Biochemist: The target is TusB/DsrH, a sulfur relay protein from Pasteurellaceae, and the binder is a nanobody.

Target sequence: MLYTLSKAQYDKQELTTLLAQLQPTDALLLWQDGVLQAVKNPQLFTNRENVVALAQDLQARNLTTTVKTISLEQAVKLTEAFYPQMSL

Starting nanobody: EVQLVESGGGLVQPGGSLRLSCAASGFLIEDRVVSWVRQAPGKGLEWIGRIVGGIIIQYNPSLKSLVTISRDNSKNTLYLQMNSLRAEDTATYYCATRKRVRRDPFDFDYWGQGTTVTVSS

The two are predicted to dock like this:
């Protein structure tokens, strides 16, 4: 399943619980205001290969991160390959 | 026509390393789910890992420390690097593909013919 984070604020415990529940075949996309989570809580995403952030949304907010970034074209391909998706 | 051709198998000593190749034709790797699967003699299929949308690489947790999946877009080729090989890694290695992620990790539209790896002294 592909999970997406789009909100600027999440409870840290809720994020920790989500990340603990990810299966090896799941993925997490940070986009829109959700890219803030990669900066606010960088320790939660360290060494997580199945977590990606949309580069254009980071750039629009002048944010940098060590989380893997993807282009919009790549995000479209992921949303087409992963079905269904769940927005959190 | 969708085709997958594995190569790079052979005989290797314990502790050795091997890189397998999966050459794809008839589709672009970034447009599909492409997986590595293996089958040891007398055993069932074991999922090794996959690339989704050409970007997200995912591994079987029990194999993650032993293997690395990568690709070369200019050659439309997926790779499986295996290190510190052991006798239990003796198997036929397949790549397989499907358009979308499925619940069944072995539900693929197309399979390669496989390449055989033998780990023996």
């Amino acid at each position: 399943m592909l999970y997406t984070l789009s909100k600027a604020q999440y409870d840290k415990q809720e994020l920790t619980t989500l990340l603990a529940q990810l299966q090896p075949t799941d993925a997490l996309l940070l986009w829109q205001d959700g890219v803030l989570q990669a900066v606010k809580n960088p320790q939660l995403f360290t060494n997580r290969e199945n977590v990606v952030a949309l580069a254009q949304d980071l750039q629009a907010r002048n944010l940098t991160t060590t989380v893997k970034t993807i282009s919009l074209e790549q995000a479209v391909k992921l949303t087409e390959a992963f079905y269904p998706q769940m927005s959190l | 026509e969708v085709q997958l051709v594995e190569s790079g198998g052979g005989l290797v000593q314990p502790g050795g390393s091997l890189r397998l190749s999966c050459a794809a034709s008839g589709f672009l790797i970034e447009d599909r789910v492409v997986s590595w699967v293996r089958q040891a003699p007398g055993k069932g299929l074991e999922w090794i890992g996959r690339i989704v949308g050409g970007i997200i690489i995912q591994y079987n947790p029990s194999l993650k420390s032993l293997v690395t999946i990568s690709r070369d877009n200019s050659k439309n080729t997926l790779y499986l690097q295996m290190n510190s090989l052991r006798a239990e890694d003796t198997a036929t290695y397949y790549c397989a593909t499907r358009k979308r992620v499925r619940r069944d990790p072995f539900d693929f539209d197309y399979w390669g013919q496989g390449t055989t790896v033998t780990v023996s002294s």

Where is the site?

Structural biologist: It spans target loop residues such as P24, T25, N50 and F82, and a helix bearing Q74, K77, L78 and A81. Numbering is sequential along each chain, not by an antibody scheme. All structures and binding effects here are computed, not measured.

Biochemist: What is the verdict on V52I with Q58N, both in CDR2?

Structural biologist: Binder V52 rests on target F82, while Q58 lies against target T25 and hydrogen-bonds to the D26 backbone. The pair is unfavourable; predicted binding goes down. No reliable pose emerges, and neither replacement can be singled out.

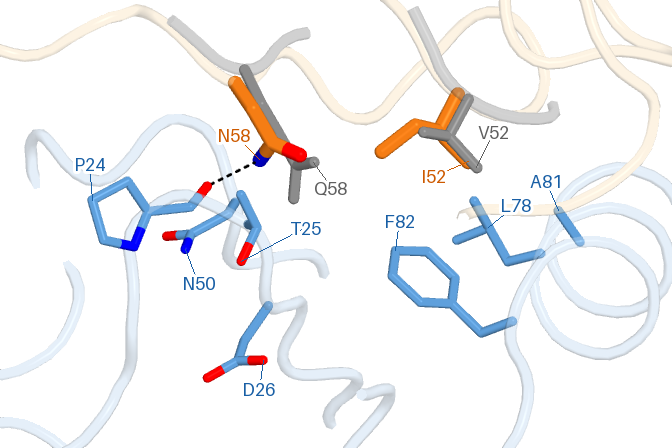
V52I and Q58N near target T25, D26 and F82, with old side chains gray, new ones orange and target residues blue. Each close-up shows one of several predicted models, with close polar atoms joined by dashes; the text counts only contacts that most of the models share.

Biochemist: Is Q58H alone a gain, a loss or neutral?

Structural biologist: Replacing that glutamine beside target T25 and D26 gives a predicted loss. The pose is uncertain, though a rigid ring may fit this loop less well than an amide.

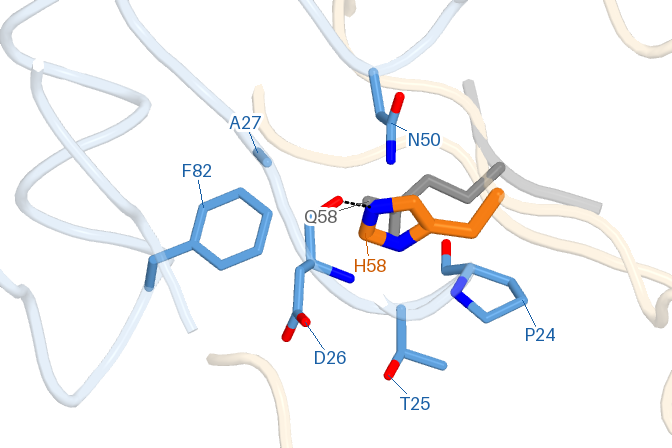
Q58H beside target P24, T25 and D26.

Biochemist: What does G53V in CDR2 do to affinity?

Structural biologist: The glycine only grazes target L78. Valine raises predicted affinity, so this design becomes the parent, the one we build on. It packs against target K77 and L78, probably filling space along the helix, although binder E30 loses its packing on K77.

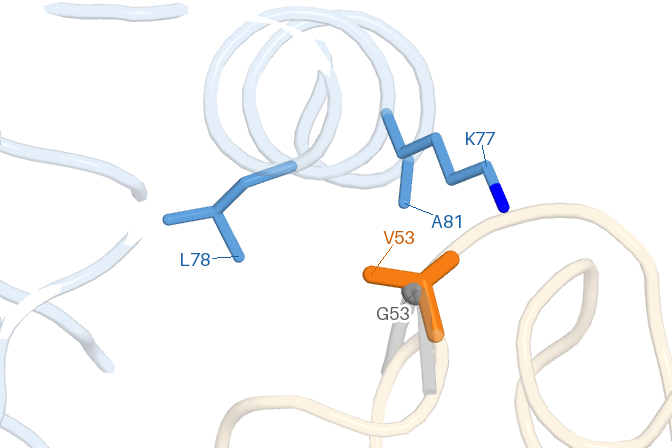
G53V with target K77, L78 and A81.

Biochemist: What do E30Y and V101N together do to the strength of the complex?

Structural biologist: E30 in CDR1 brushes target K77. V101 in CDR3 sits on target F82 and shares a backbone hydrogen bond with A81. The pair weakens the modelled complex. The tyrosine hydrogen-bonds to target Q74, while the asparagine contacts target A81 and F82 without that backbone bond. Its loss may matter, but the replacements are not separated.

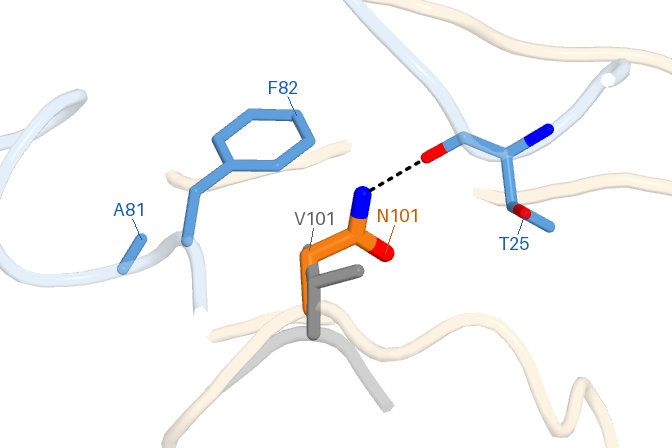
V101N near target T25, A81 and F82.

Biochemist: How do you judge D31E in CDR1?

Structural biologist: The aspartate forms a salt bridge with target K77. The replacement is neutral; predicted binding is about flat, and the parent stays. Glutamate finds no lasting contact, while binder V53 gains packing on target A81. Either that compensates or the bridge contributes little.

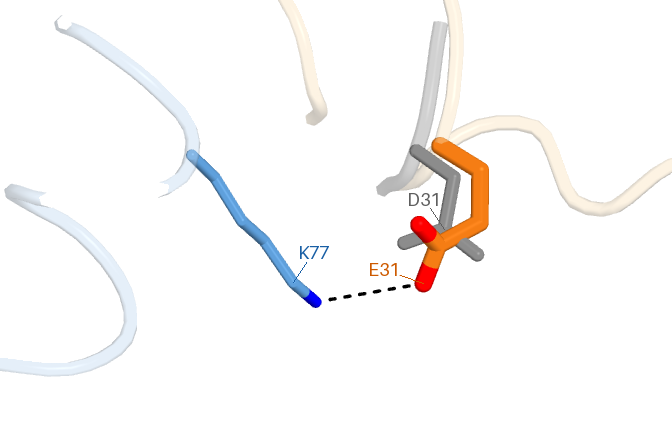
D31E with target K77.

Biochemist: How would you label V53M?

Structural biologist: The valine lies against target K77 and L78. Methionine is predicted to be neutral, so valine stays. The longer chain contacts target K77 and A81, and binder I55 picks up target L78. This patch seems to accept either hydrophobic side chain.

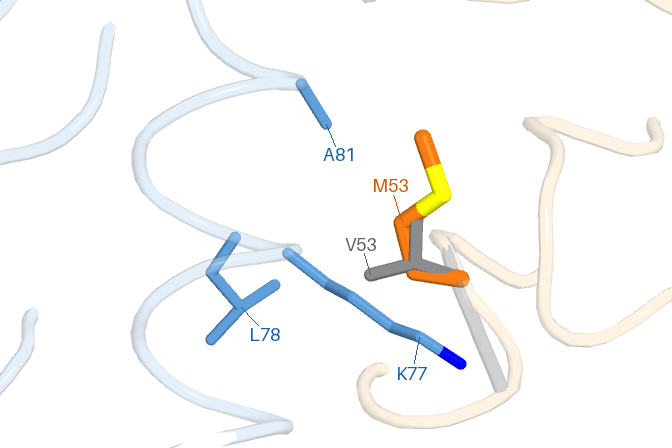
V53M beside target K77, L78 and A81.

Biochemist: What happens to affinity with V52Y and R100M?

Structural biologist: Binder V52 contacts target F82, and R100 in CDR3 skims target E80, A81 and Y83. Predicted affinity falls sharply. There is no dependable pose to explain it, and either replacement could be responsible.

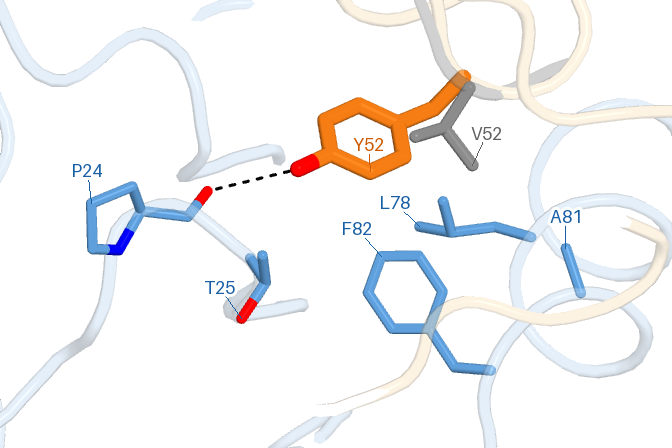
V52Y near target L78, A81 and F82.

Biochemist: And the strength of the complex with V52L and R103Y?

Structural biologist: The valine sits on target F82, whereas R103 in CDR3 has no consistent partner. The modelled complex is much weaker, with no trustworthy pose. I suspect the leucine, since it alters an existing contact, but this design cannot establish that.

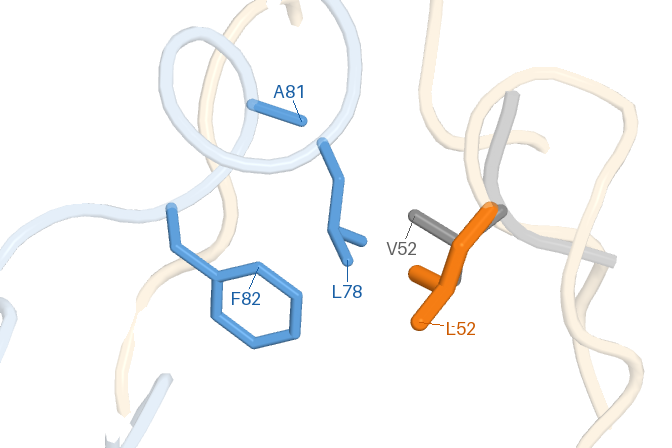
V52L with target L78, A81 and F82.

Biochemist: What is your verdict on V52R with I56L?

Structural biologist: Binder V52 meets target F82, and I56, also in CDR2, packs against the target's N50, V52 and L78. The pair is very unfavourable; predicted binding drops steeply. The geometry is unresolved, though putting a charge against phenylalanine's hydrophobic surroundings could be costly.

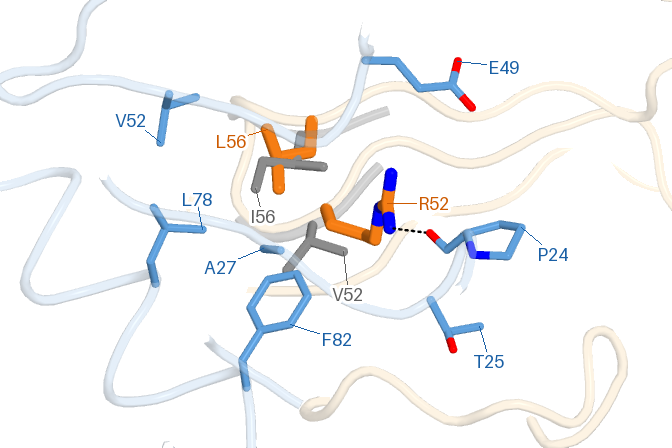
V52R and I56L near target V52, L78 and F82.

Biochemist: Gain, loss or neutral for Q58N by itself?

Structural biologist: The glutamine touches target T25 and bonds to the D26 backbone. This is a predicted gain, and it joins G53V in the parent. Asparagine keeps both contacts and adds a hydrogen bond to the target's P24 backbone. Binder I56 gains packing on target A27 and F82, and binder I57 makes a backbone bond with target E49. The shorter amide may let CDR2 settle closer. That casts suspicion on V52I in the earlier pair, although the parent differed.

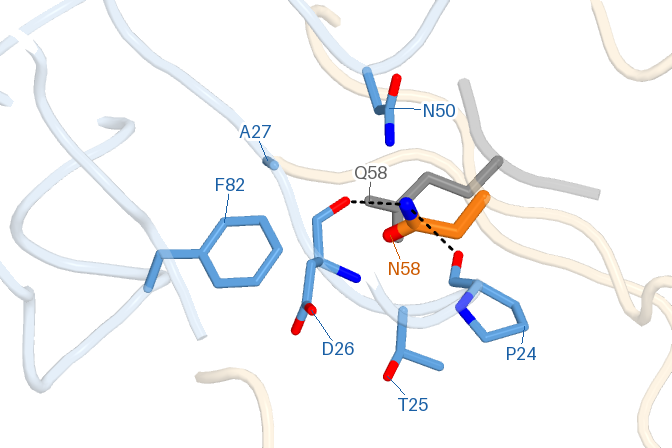
Q58N beside target P24, T25 and D26.

Biochemist: What does R100M alone do to affinity?

Structural biologist: In this parent, the arginine packs against target A81. Methionine greatly reduces predicted affinity. It only brushes target E80, A81 and Y83, so looser packing may contribute, but the contacts hardly explain so large a drop.

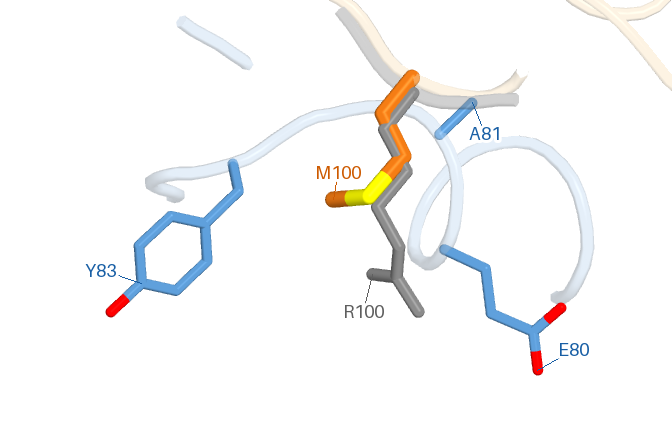
R100M with target E80, A81 and Y83.

Biochemist: How does V52T affect the strength of the complex?

Structural biologist: The valine rests on target F82, and threonine weakens the modelled complex. It still meets F82 and has nearly the same shape, which suggests that a hydroxyl suits this aromatic contact less well than a methyl.

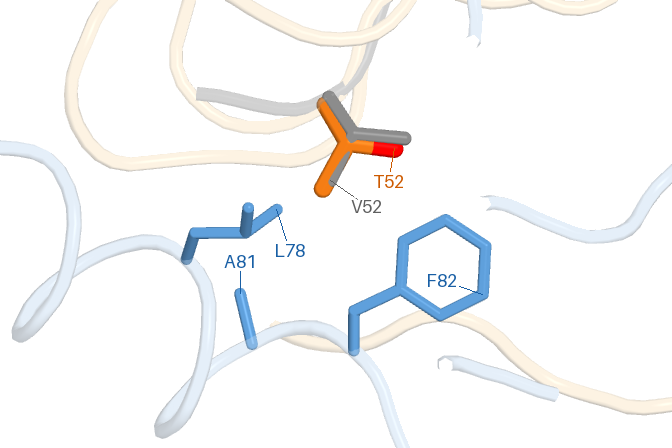
V52T near target L78, A81 and F82.

Biochemist: What verdict does D31W get?

Structural biologist: The aspartate pairs with target K77. Tryptophan is strongly unfavourable; predicted binding goes far down. It makes no stable target contact. Glutamate also loses the bridge without such a penalty, so bulk or the missing negative charge is the likelier cause.

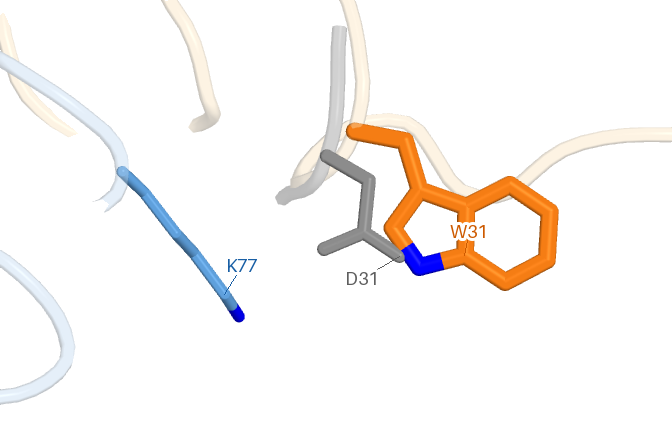
D31W beside target K77.

Biochemist: Which label fits V101Y?

Structural biologist: The valine contacts target F82 and bonds backbone to backbone with A81. Tyrosine is a large predicted loss. It lies on target Y83 instead, and both original contacts disappear, perhaps because the ring displaces CDR3.

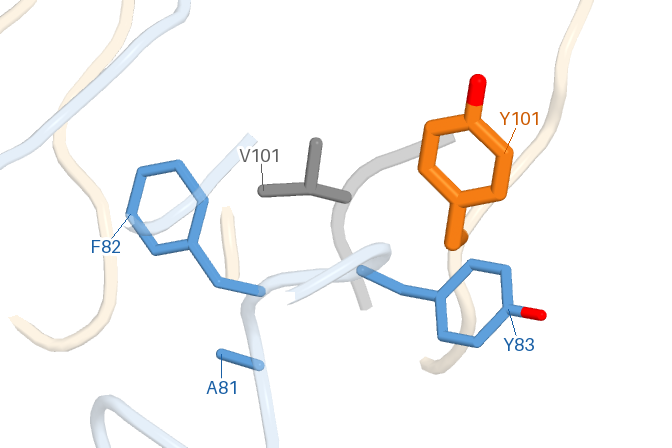
V101Y with target A81, F82 and Y83.

Biochemist: What do V52L and G54W in CDR2 do to affinity?

Structural biologist: The valine meets target F82, and the glycine grazes target K68. Together the replacements reduce predicted affinity severely, leaving no credible pose. Crowding is plausible, as both add bulk.

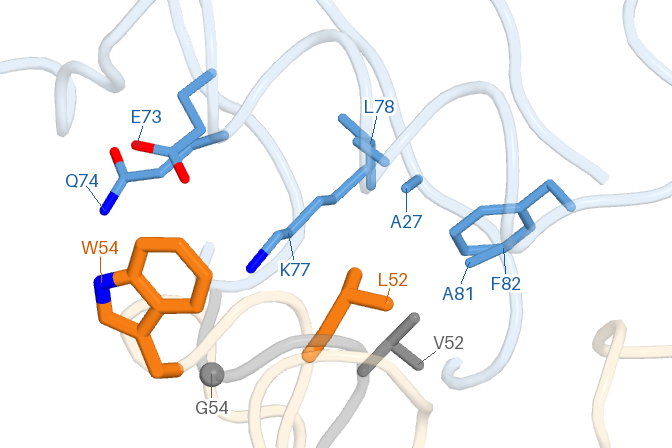
V52L and G54W near target Q74, K77, L78 and F82.

Biochemist: What do E30D and R100E do to the strength of the complex?

Structural biologist: Binder E30 lightly touches target K77, and R100 rests on target A81. The pair strengthens the modelled complex, and both enter the parent. Those contacts persist, while others shift. Binder K64, in the framework, gains a salt bridge with target E49, and binder N58 hydrogen-bonds to target N50. Binder R50 moves its hydrogen bond from the target's T25 backbone to that of P24. Binder W47 and I56 lose packing on target T25 and A27, respectively.

The nanobody may be reseating slightly. Neither replacement earns the credit alone, but position 100 apparently does not require a positive charge.

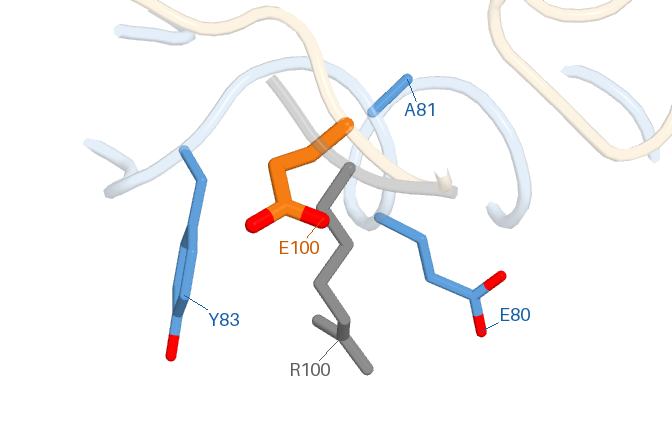
R100E with target E80, A81 and Y83.

Biochemist: How do you judge I56R with E100P?

Structural biologist: The isoleucine lies against target N50 and F82, and the glutamate against target A81. The pair is highly unfavourable; predicted binding falls a long way. Without a reliable pose, I can only suggest that arginine disrupts hydrophobic packing or proline constrains CDR3.

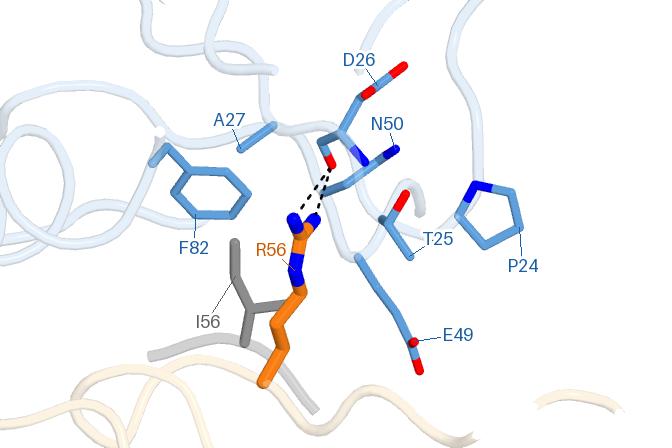
I56R near target A27, N50 and F82.

Biochemist: Which design is best overall?

Structural biologist: The one carrying E30D, G53V, Q58N and R100E. Its predicted binding is far better than the starting design's, with moderate confidence in the interface.

Final nanobody: EVQLVESGGGLVQPGGSLRLSCAASGFLIDDRVVSWVRQAPGKGLEWIGRIVVGIIINYNPSLKSLVTISRDNSKNTLYLQMNSLRAEDTATYYCATRKEVRRDPFDFDYWGQGTTVTVSS

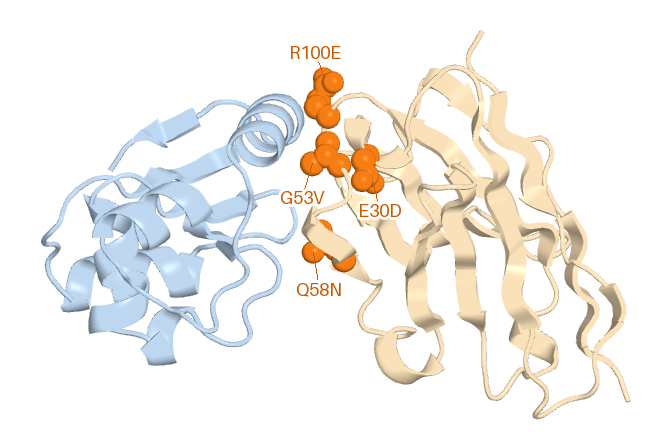
The whole final complex, with the target pale blue, the binder pale orange and side chains that differ from the start as orange spheres.

Biochemist: So what does this target want from a binder?

Structural biologist: The predictions favour a hydrophobic CDR2 surface. Binder V52 and I56 meet target F82, and binder I55 contacts target I70 and Q74 while its backbone bonds to K68. At binder position 53, valine does better than glycine against the helix, and methionine does about as well as valine. In CDR3, they favour V101, which contacts target T25 and F82 and keeps the backbone bond to A81.

Around that core, they favour polar binder residues: asparagine at 58, an acidic residue at 31 near target K77, and K64 opposite target E49. Position 100 does best as glutamate against target A81, though that is seen only alongside binder D30.

They disfavour tryptophan at binder position 31, threonine at 52, histidine at 58, methionine at 100 and tyrosine at 101. Every design that replaces binder V52 fares worse, although most carry a second replacement, so the predictions favour keeping that small, nonpolar side chain against target F82.